# Shaping an antibody Fv against UPF0250 protein E2O54_03995

A leucine closes the target sequence, at the end of a strand in the middle of the binding site. A helix lies to one side of it, and further strands and a polar loop to the other. The target is UPF0250 protein E2O54_03995 from a Gammaproteobacteria bacterium, and the binder is an antibody Fv. Every structure and binding effect described here is computed, not measured.

Target sequence: MSDQQSPRIEFPCDYPIKIVGENRADFITKVVEVTRRHAPEVTLAQVRVRNSREGNYASVTITIRATGEAQLKRLHADLQTYAAVRLVL

Starting design: VH: QVQLVESGGGVVQPGRSLRLSCAASGFTISFRVMHWVRQAPGKGLEWVAVILPFGSKKSYIESVKGRFTISRDNSKNTLYLQMNSLRVEDTAVYYCALRSRGEGFTPSNWGQGTLVTVSS VL: DVVMTQSPLSLAVTLGQPASISCRSTQSLLDNDILYSLNWFQQRPGQSPRRLIYKASTRASGVPDRFSGSESGTDFTLKISRVEAEDVGLYYCMQSQGIPLTFGQGTKVEIK

Predicted structure:
Amino acid sequence: MSDQQSPRIEFPCDYPIKIVGENRADFITKVVEVTRRHAPEVTLAQVRVRNSREGNYASVTITIRATGEAQLKRLHADLQTYAAVRLVL
Amino acid sequence: QVQLVESGGGVVQPGRSLRLSCAASGFTISFRVMHWVRQAPGKGLEWVAVILPFGSKKSYIESVKGRFTISRDNSKNTLYLQMNSLRVEDTAVYYCALRSRGEGFTPSNWGQGTLVTVSS
Amino acid sequence: DVVMTQSPLSLAVTLGQPASISCRSTQSLLDNDILYSLNWFQQRPGQSPRRLIYKASTRASGVPDRFSGSESGTDFTLKISRVEAEDVGLYYCMQSQGIPLTFGQGTKVEIK
């Protein structure tokens, strides 16, 4: 068996999370707030935002210092609970 | 090199179950978006299911809801499709597919497929 | 659900000549620029599908430049500028703006 069959994420690592959702006035703020509960080091420097062409949706990319798979799982689940969030990628 | 290899297809009677496997190599499956897509013999492509990173969300076409379950085992780097209460109309080649990071939500890398035949 | 309708469903082309396949969606794909909502796939005989175009007009890596895609409203077009023998097969458009993801019916391309 080669090492290629053993899935590994080496922590800590920089992990970009992409959140697509409805372009509500508070969308970016809420997404950043939820992310900071799991990755307190995040500042606006790690956040990239892009609006859809028609402005109905926004894509927020937040790069965090991921410390483990359990953290990432909780963060993905927590983001999904916000009603404006459509996809967490 | 990204590789996806499906297995577990075969001939089964209606009402029975099968579990399809998709062994992944060249990437870590746990944080990727992955799909199952099927193609009935001589027919077009039909999307079946998606699983989001860390299993945060799973979605299915209506005709398979309650019967099919997408899942993965991160220690084996393997995606699964559990298919229960199989029907003749589930007969198809089943493909697993990987969404390329940074390229939207679409399946971009596909396995070779595994044939499921549901017949009496 | 968003319905994708392809035309023609079958296309016979002389080698070296252009081919054009149309796809129409029942809904606007307004967020193509974020969700990359419109995609084209090729399926050669006996092979699994391969992505050709995403974001309506962006070629996937390794796809020859004789393939191009365009959009106008809810109408989308895949063009092959000069058909080669290896281009024989099935072509599908697909929307990924929403779940369920939906494919067109497919277009069979063959050489006359």

Binder residues carry the label VH or VL, and all others belong to the target. Numbering runs sequentially along each chain and follows no antibody scheme.

In the starting model, VH F31 lies against target I9 and Y15, while CDR-H2 covers the helix from E69 to Q80. CDR-H3 meets L87 and the terminal L89, and CDR-L1 lies across V20 and the stretch from R50 to S59. Each candidate is made from the current lead, the best design so far, beginning with this one.

## 1. VH F31→W and VL D31→Y

With VH F31→W and VL D31→Y in place, the binder is predicted to bind the target far worse. In the current lead, VH F31 in CDR-H1 rests against I9 and Y15, and VL D31 in CDR-L1 hydrogen-bonds to S52 and touches Y57. The candidate cannot be placed reliably on the target, so there are no new contacts to read. Both mutations add bulk, which suggests crowding, but either could be responsible. Neither is kept.

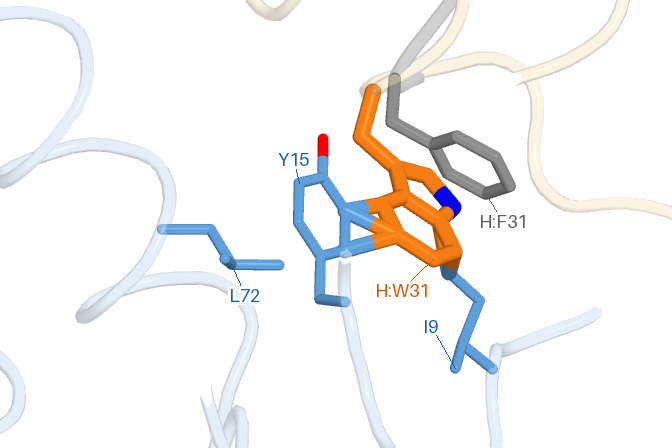
VH F31→W beside target I9, Y15 and L72, with the old side chain in gray, the new one in orange and target residues in blue. Here and below, any dashes link polar atoms that lie close in one sampled model; the text goes by what most predictions agree on, which may be fewer bonds.

## 2. VH F54→R

The VH F54→R candidate is expected to lose a great deal of affinity for the target. The phenylalanine, in CDR-H2, nestles among Y15 and helix residues E69, L72, K73 and H76. With arginine there, no convincing bound arrangement emerges. A flexible, positive side chain is probably a poor substitute for a flat nonpolar ring, especially next to the positive K73. The current lead stands.

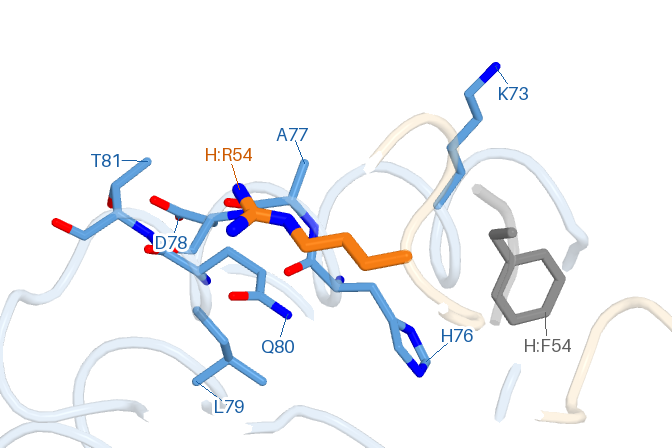
VH F54→R, with the candidate laid onto the earlier design's pose, near target K73 and H76 through T81.

## 3. VL D33→T

Built from the current lead, the VL D33→T candidate is modelled as neither a stronger nor a weaker binder. The CDR-L1 aspartate touches S52 and R53, hydrogen-bonds to the R53 backbone, and uses its own backbone to bond with R50. Threonine retains only the bond to the R53 backbone, and neighbouring VL I34 loses touch with A58. The lost contacts seem to contribute little, so a small polar residue may be enough here. The mutation is not carried forward.

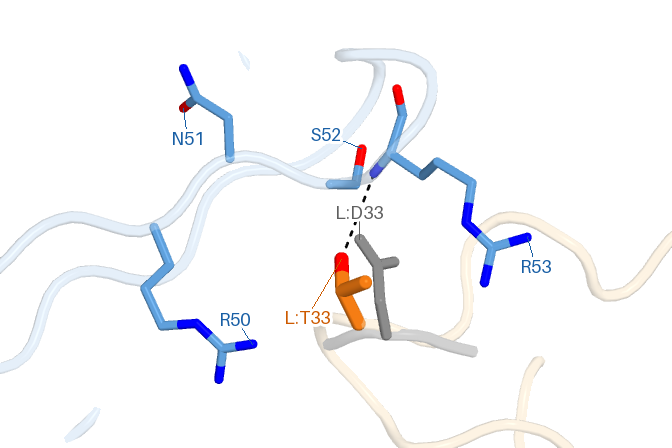
VL D33→T alongside target R50, N51, S52 and R53.

## 4. VH S30→H and VH F54→Y

With VH S30→H and VH F54→Y in place, the binder underperforms the current lead in the prediction. VH S30 only grazes I9 and E69, whereas histidine leans on E69 and hydrogen-bonds to it. VH Y54 stays against L72, K73 and H76, but trades the phenylalanine's packing with Y15 and E69 for a hydrogen bond to Y15. The backbone of VL Q97 also gains a bond to R86.

Added hydrogen bonds need not help, since polar groups must give up water to form them. That cost may apply here, though the two mutations cannot be judged separately. Both are dropped.

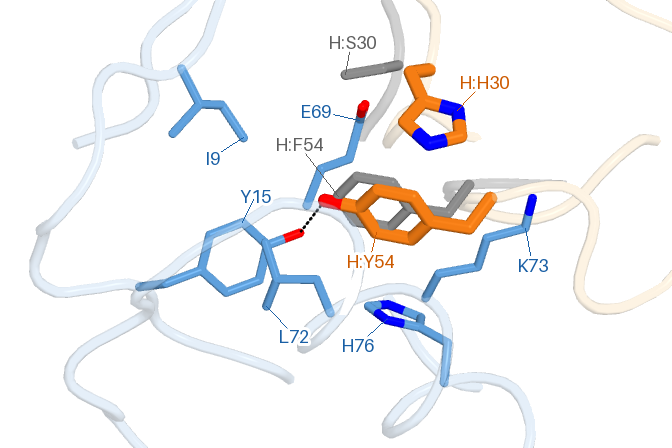
VH F54→Y and VH S30→H with target I9, Y15, E69, L72, K73 and H76.

## 5. VH K57→G

With VH K57→G in place, the model suggests that the binder holds the target less well. The CDR-H2 lysine lies against Q80 on the helix. Glycine makes no lasting contact, and although VH F31 picks up F11 and L72, this does not compensate. The loss may come from removing the long side chain, or from the extra flexibility glycine gives a loop. Lysine stays.

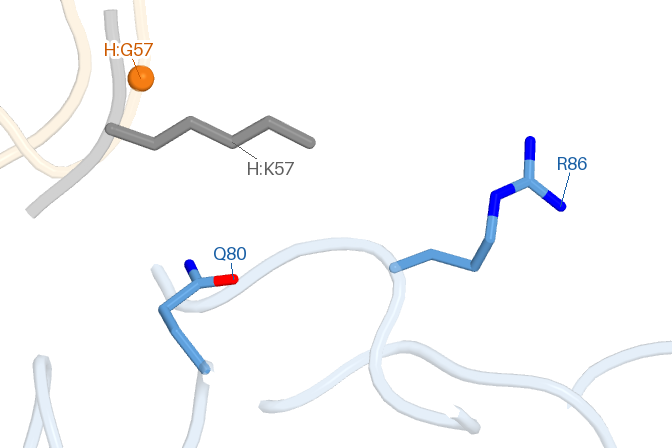
VH K57→G near target Q80 and R86.

## 6. VH R99→E

The VH R99→E candidate is predicted to keep about the affinity of the current lead. The CDR-H3 arginine rests on L89, while glutamate has no persistent partner on the target. Nearby, the backbone of VH G102 gains a hydrogen bond to K18. The loss and the gain may offset each other, which would explain why a full charge reversal is tolerated. The current lead is unchanged.

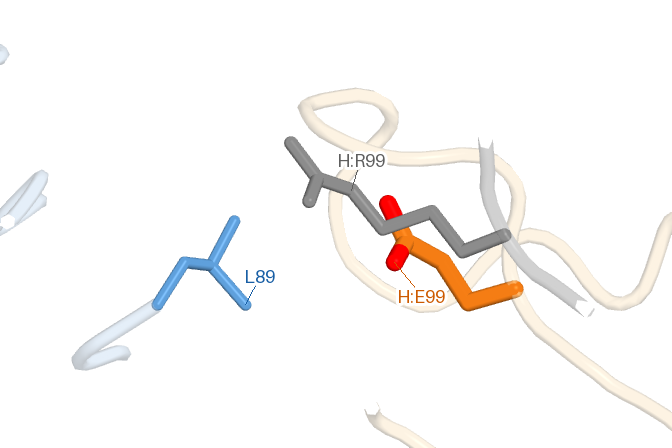
VH R99→E next to target L89.

## 7. VH F54→R and VL D33→W

The candidate with VH F54→R and VL D33→W is computed to be a far weaker binder than the current lead. It gives up the ring that sits between Y15 and the helix, along with the aspartate beside S52 and R53, and finds no dependable position on the target. VH F54→R does this by itself in candidate 2, so the result says little about tryptophan at VL position 33. Neither mutation is kept.

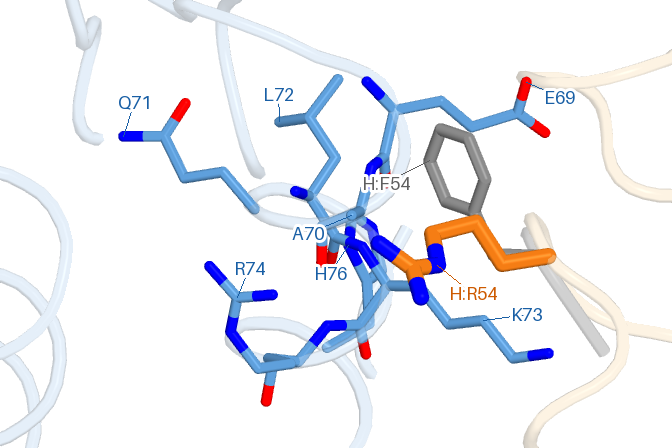
VH F54→R, with the candidate superposed on the earlier design's pose, near target E69 through R74 and H76.

## 8. VH K58→I and VL I99→L

With VH K58→I and VL I99→L in place, the binder is predicted to outperform the current lead. The positions lie in CDR-H2 and CDR-L3 respectively, and neither touches the target consistently before or after, so direct contacts do not explain the gain. An effect on loop shape or on how VH and VL fit together is possible, but neither mutation can be credited alone. Both are carried forward in the new current lead.

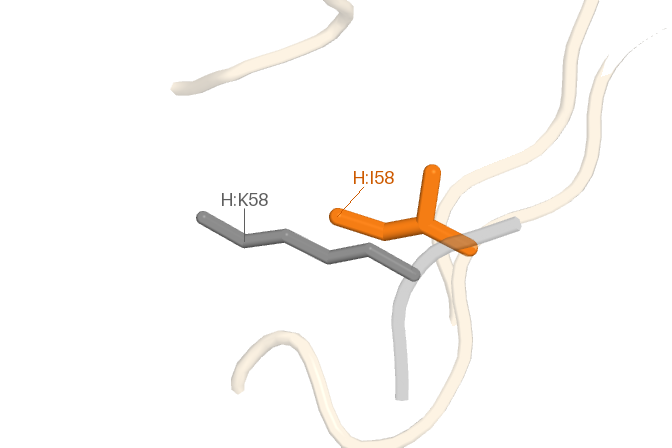
VH K58→I, with no target residue close enough to be drawn.

## 9. VL D31→E

With VL D31→E in place, the binder is expected to bind the target about as well as before. In the updated lead, the aspartate touches Y57 and sits close to E54, another negative side chain. The longer glutamate keeps the Y57 contact, no longer crowds E54, and forms a salt bridge with R86. That looks favorable, but salt bridges often gain little once lost hydration and side-chain freedom are paid for, as may be the case here. Aspartate stays.

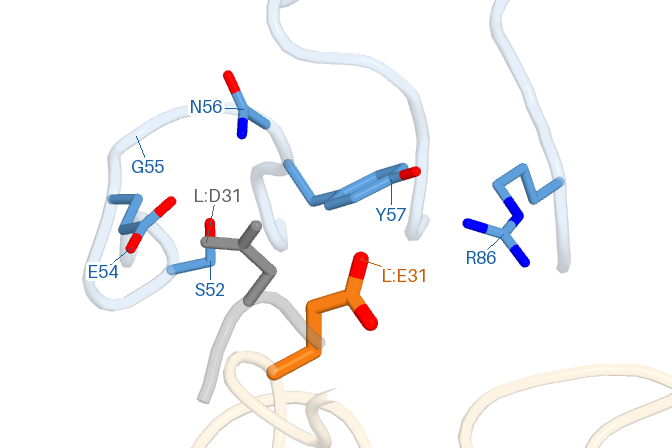
VL D31→E among target S52, E54, G55, N56, Y57 and R86.

## 10. VH P53→V and VL L35→I

The candidate carrying VH P53→V and VL L35→I is predicted to lose much of its affinity. VH P53 in CDR-H2 sits against L89, and VL L35 in CDR-L1 against V20. After the mutations, the model cannot settle on a complex. Both replacements are still nonpolar, but valine lacks proline's backbone constraint and isoleucine branches closer to the backbone than leucine. Shape therefore seems to matter at one or both sites. Neither mutation is adopted.

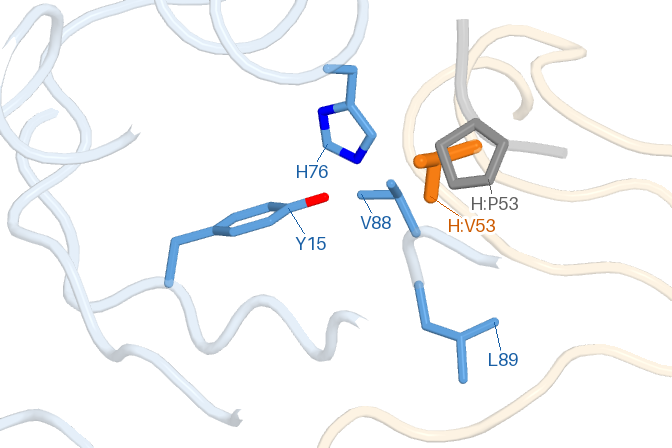
VH P53→V with target Y15, H76, V88 and L89.

## 11. VH P53→F and VH F105→V

Made from the current lead, the candidate with VH P53→F and VH F105→V is by far the weaker binder in the prediction. Both original residues touch L89, and VH F105 in CDR-H3 also covers L87. The candidate has no trustworthy placement on the target. Enlarging one side chain and shrinking the other may spoil the fit around these leucines. Loss of the proline is shared with candidate 10, which makes it a suspect, but it is not isolated in either. The current lead stands.

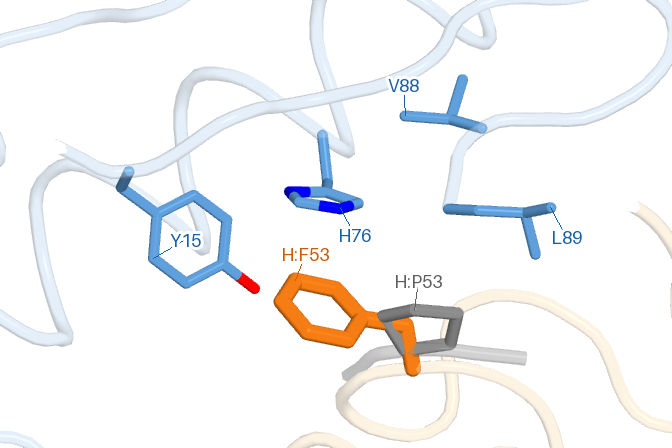
VH P53→F with target Y15, H76, V88 and L89.

## 12. VL I34→V

With VL I34→V in place, the modelled binder outperforms the current lead. The CDR-L1 isoleucine contacts V20, R50, S52 and S59. Valine, one carbon smaller, lets go of V20, keeps the rest and adds N51. Across the interface, VH S30 gains a hydrogen bond to E69. The smaller side chain may let the loop seat more comfortably along the strand and shift the whole Fv a little. This candidate becomes the current lead.

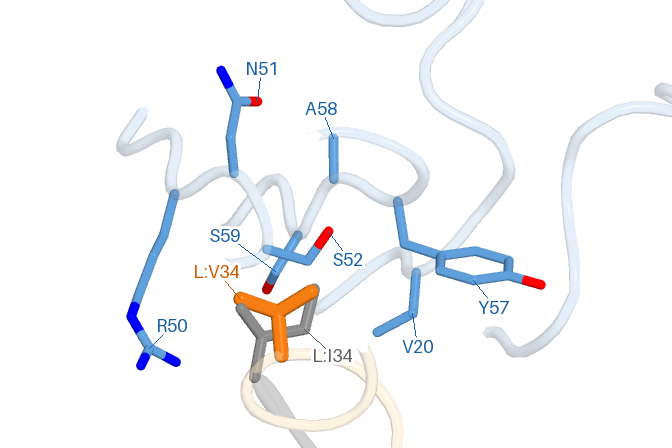
VL I34→V among target V20, R50, N51, S52, Y57, A58 and S59.

## 13. VH F31→I and VL G98→L

With VH F31→I and VL G98→L in place, the binder is computed to bind far worse. VH I31 still meets I9 and Y15 but, unlike phenylalanine, misses E69. In CDR-L3, VL G98 has no regular contact, and leucine only brushes R86. The bond from VH S30 to E69 and the contact of VH F105 with L89 both disappear, as does a close approach between the positive VH R99 and K18. These scattered changes suggest a shifted interface, to which either mutation could contribute. Both are dropped.

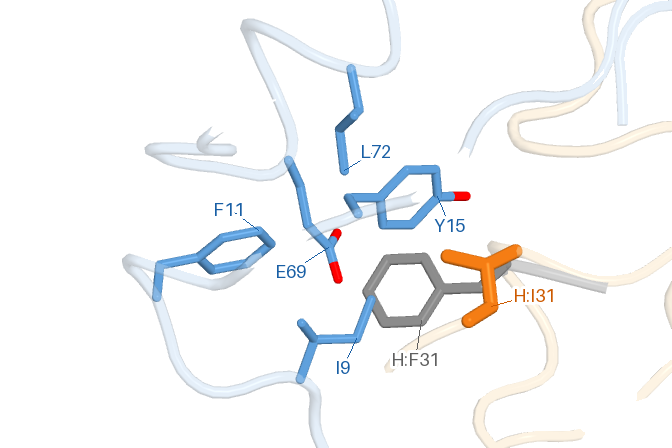
VH F31→I beside target I9, F11, Y15, E69 and L72.

## 14. VH F31→I

The VH F31→I candidate is expected to lose affinity for the target. Isoleucine again keeps I9 and Y15 and loses E69. VH L52 also parts from L87, and VH K57 loses its hydrogen bond to the R86 backbone, although VH R99 no longer crowds K18. The ring's reach probably helps hold VH in position. The decline is smaller than in candidate 13, which implies that VL G98→L adds harm there, perhaps because the loop needs glycine's small size or flexibility. Phenylalanine stays.

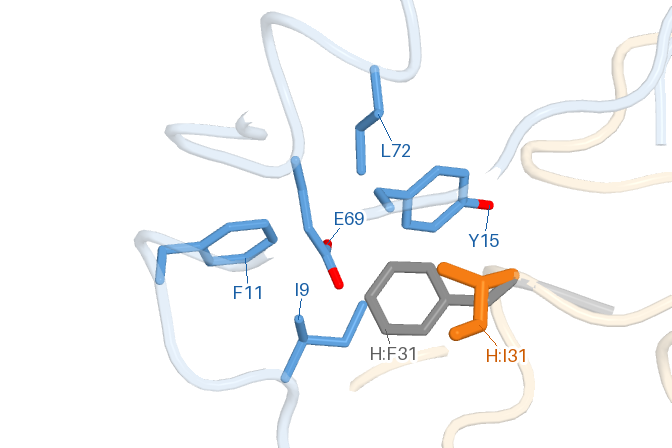
VH F31→I with target I9, F11, Y15, E69 and L72.

## 15. VL S96→D

Built from the current lead, the VL S96→D candidate is predicted to be the weaker binder. Neither serine nor aspartate at this CDR-L3 position makes sustained contact with the target, yet VH F31 loses E69 and VH R99 loses L89. The effect appears indirect, perhaps from the new charge disturbing neighbouring loops, and the contacts do not reveal its route. The mutation is not kept.

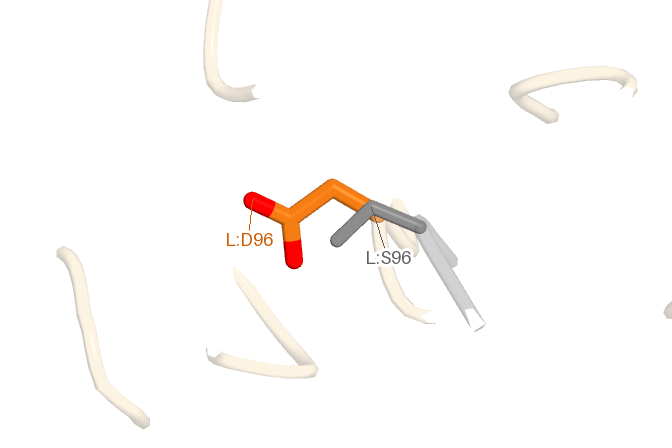
VL S96→D, with no target residue near enough to be drawn.

## The final design

The best design is candidate 12, which carries VH K58→I, VL I99→L and VL I34→V. It is predicted to bind far better than the starting design, and its interface is modelled with moderate confidence.

Final sequence: VH: QVQLVESGGGVVQPGRSLRLSCAASGFTISFRVMHWVRQAPGKGLEWVAVILPFGSKISYIESVKGRFTISRDNSKNTLYLQMNSLRVEDTAVYYCALRSRGEGFTPSNWGQGTLVTVSS VL: DVVMTQSPLSLAVTLGQPASISCRSTQSLLDNDVLYSLNWFQQRPGQSPRRLIYKASTRASGVPDRFSGSESGTDFTLKISRVEAEDVGLYYCMQSQGLPLTFGQGTKVEIK

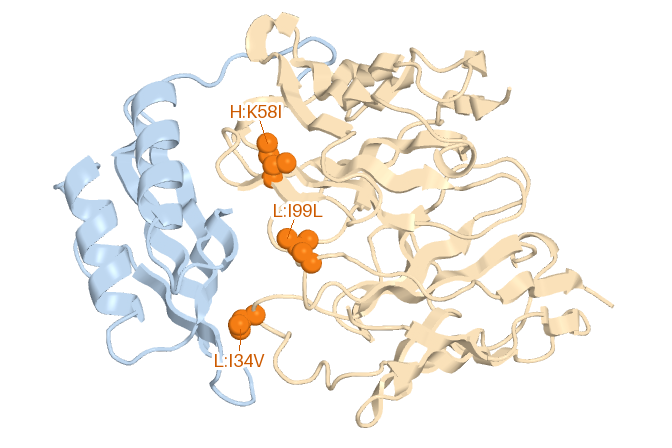
The whole final complex, with the target in pale blue, the binder in pale orange and the side chains that differ from the start as orange spheres.

## What this target wants from a binder

The predictions favor phenylalanine at VH position 31, against target I9, Y15 and E69, and at VH position 54, against L72, K73 and H76. Isoleucine at the first is unfavorable, and arginine at the second much more so. They also favor keeping the nonpolar cover that VH L52, VH P53 and VH F105 give to L87 and L89, and VL L35 on V20, though the evidence there comes only from contacts and paired mutations. VH K57, reaching Q80, is preferred over glycine.

Along the target's R50 to S59 stretch, the models prefer valine to isoleucine at VL position 34. The polar positions nearby are more forgiving, accepting glutamate at VL position 31 and threonine at VL position 33, and VH position 99 takes either charge. Away from direct contact, VH I58 and VL L99 are favored as a pair, while aspartate at VL position 96 and probably leucine at VL position 98 are best avoided. Overall, the predictions favor preserving the nonpolar fit and adjusting it gently, and an extra hydrogen bond or salt bridge is no assurance of a gain.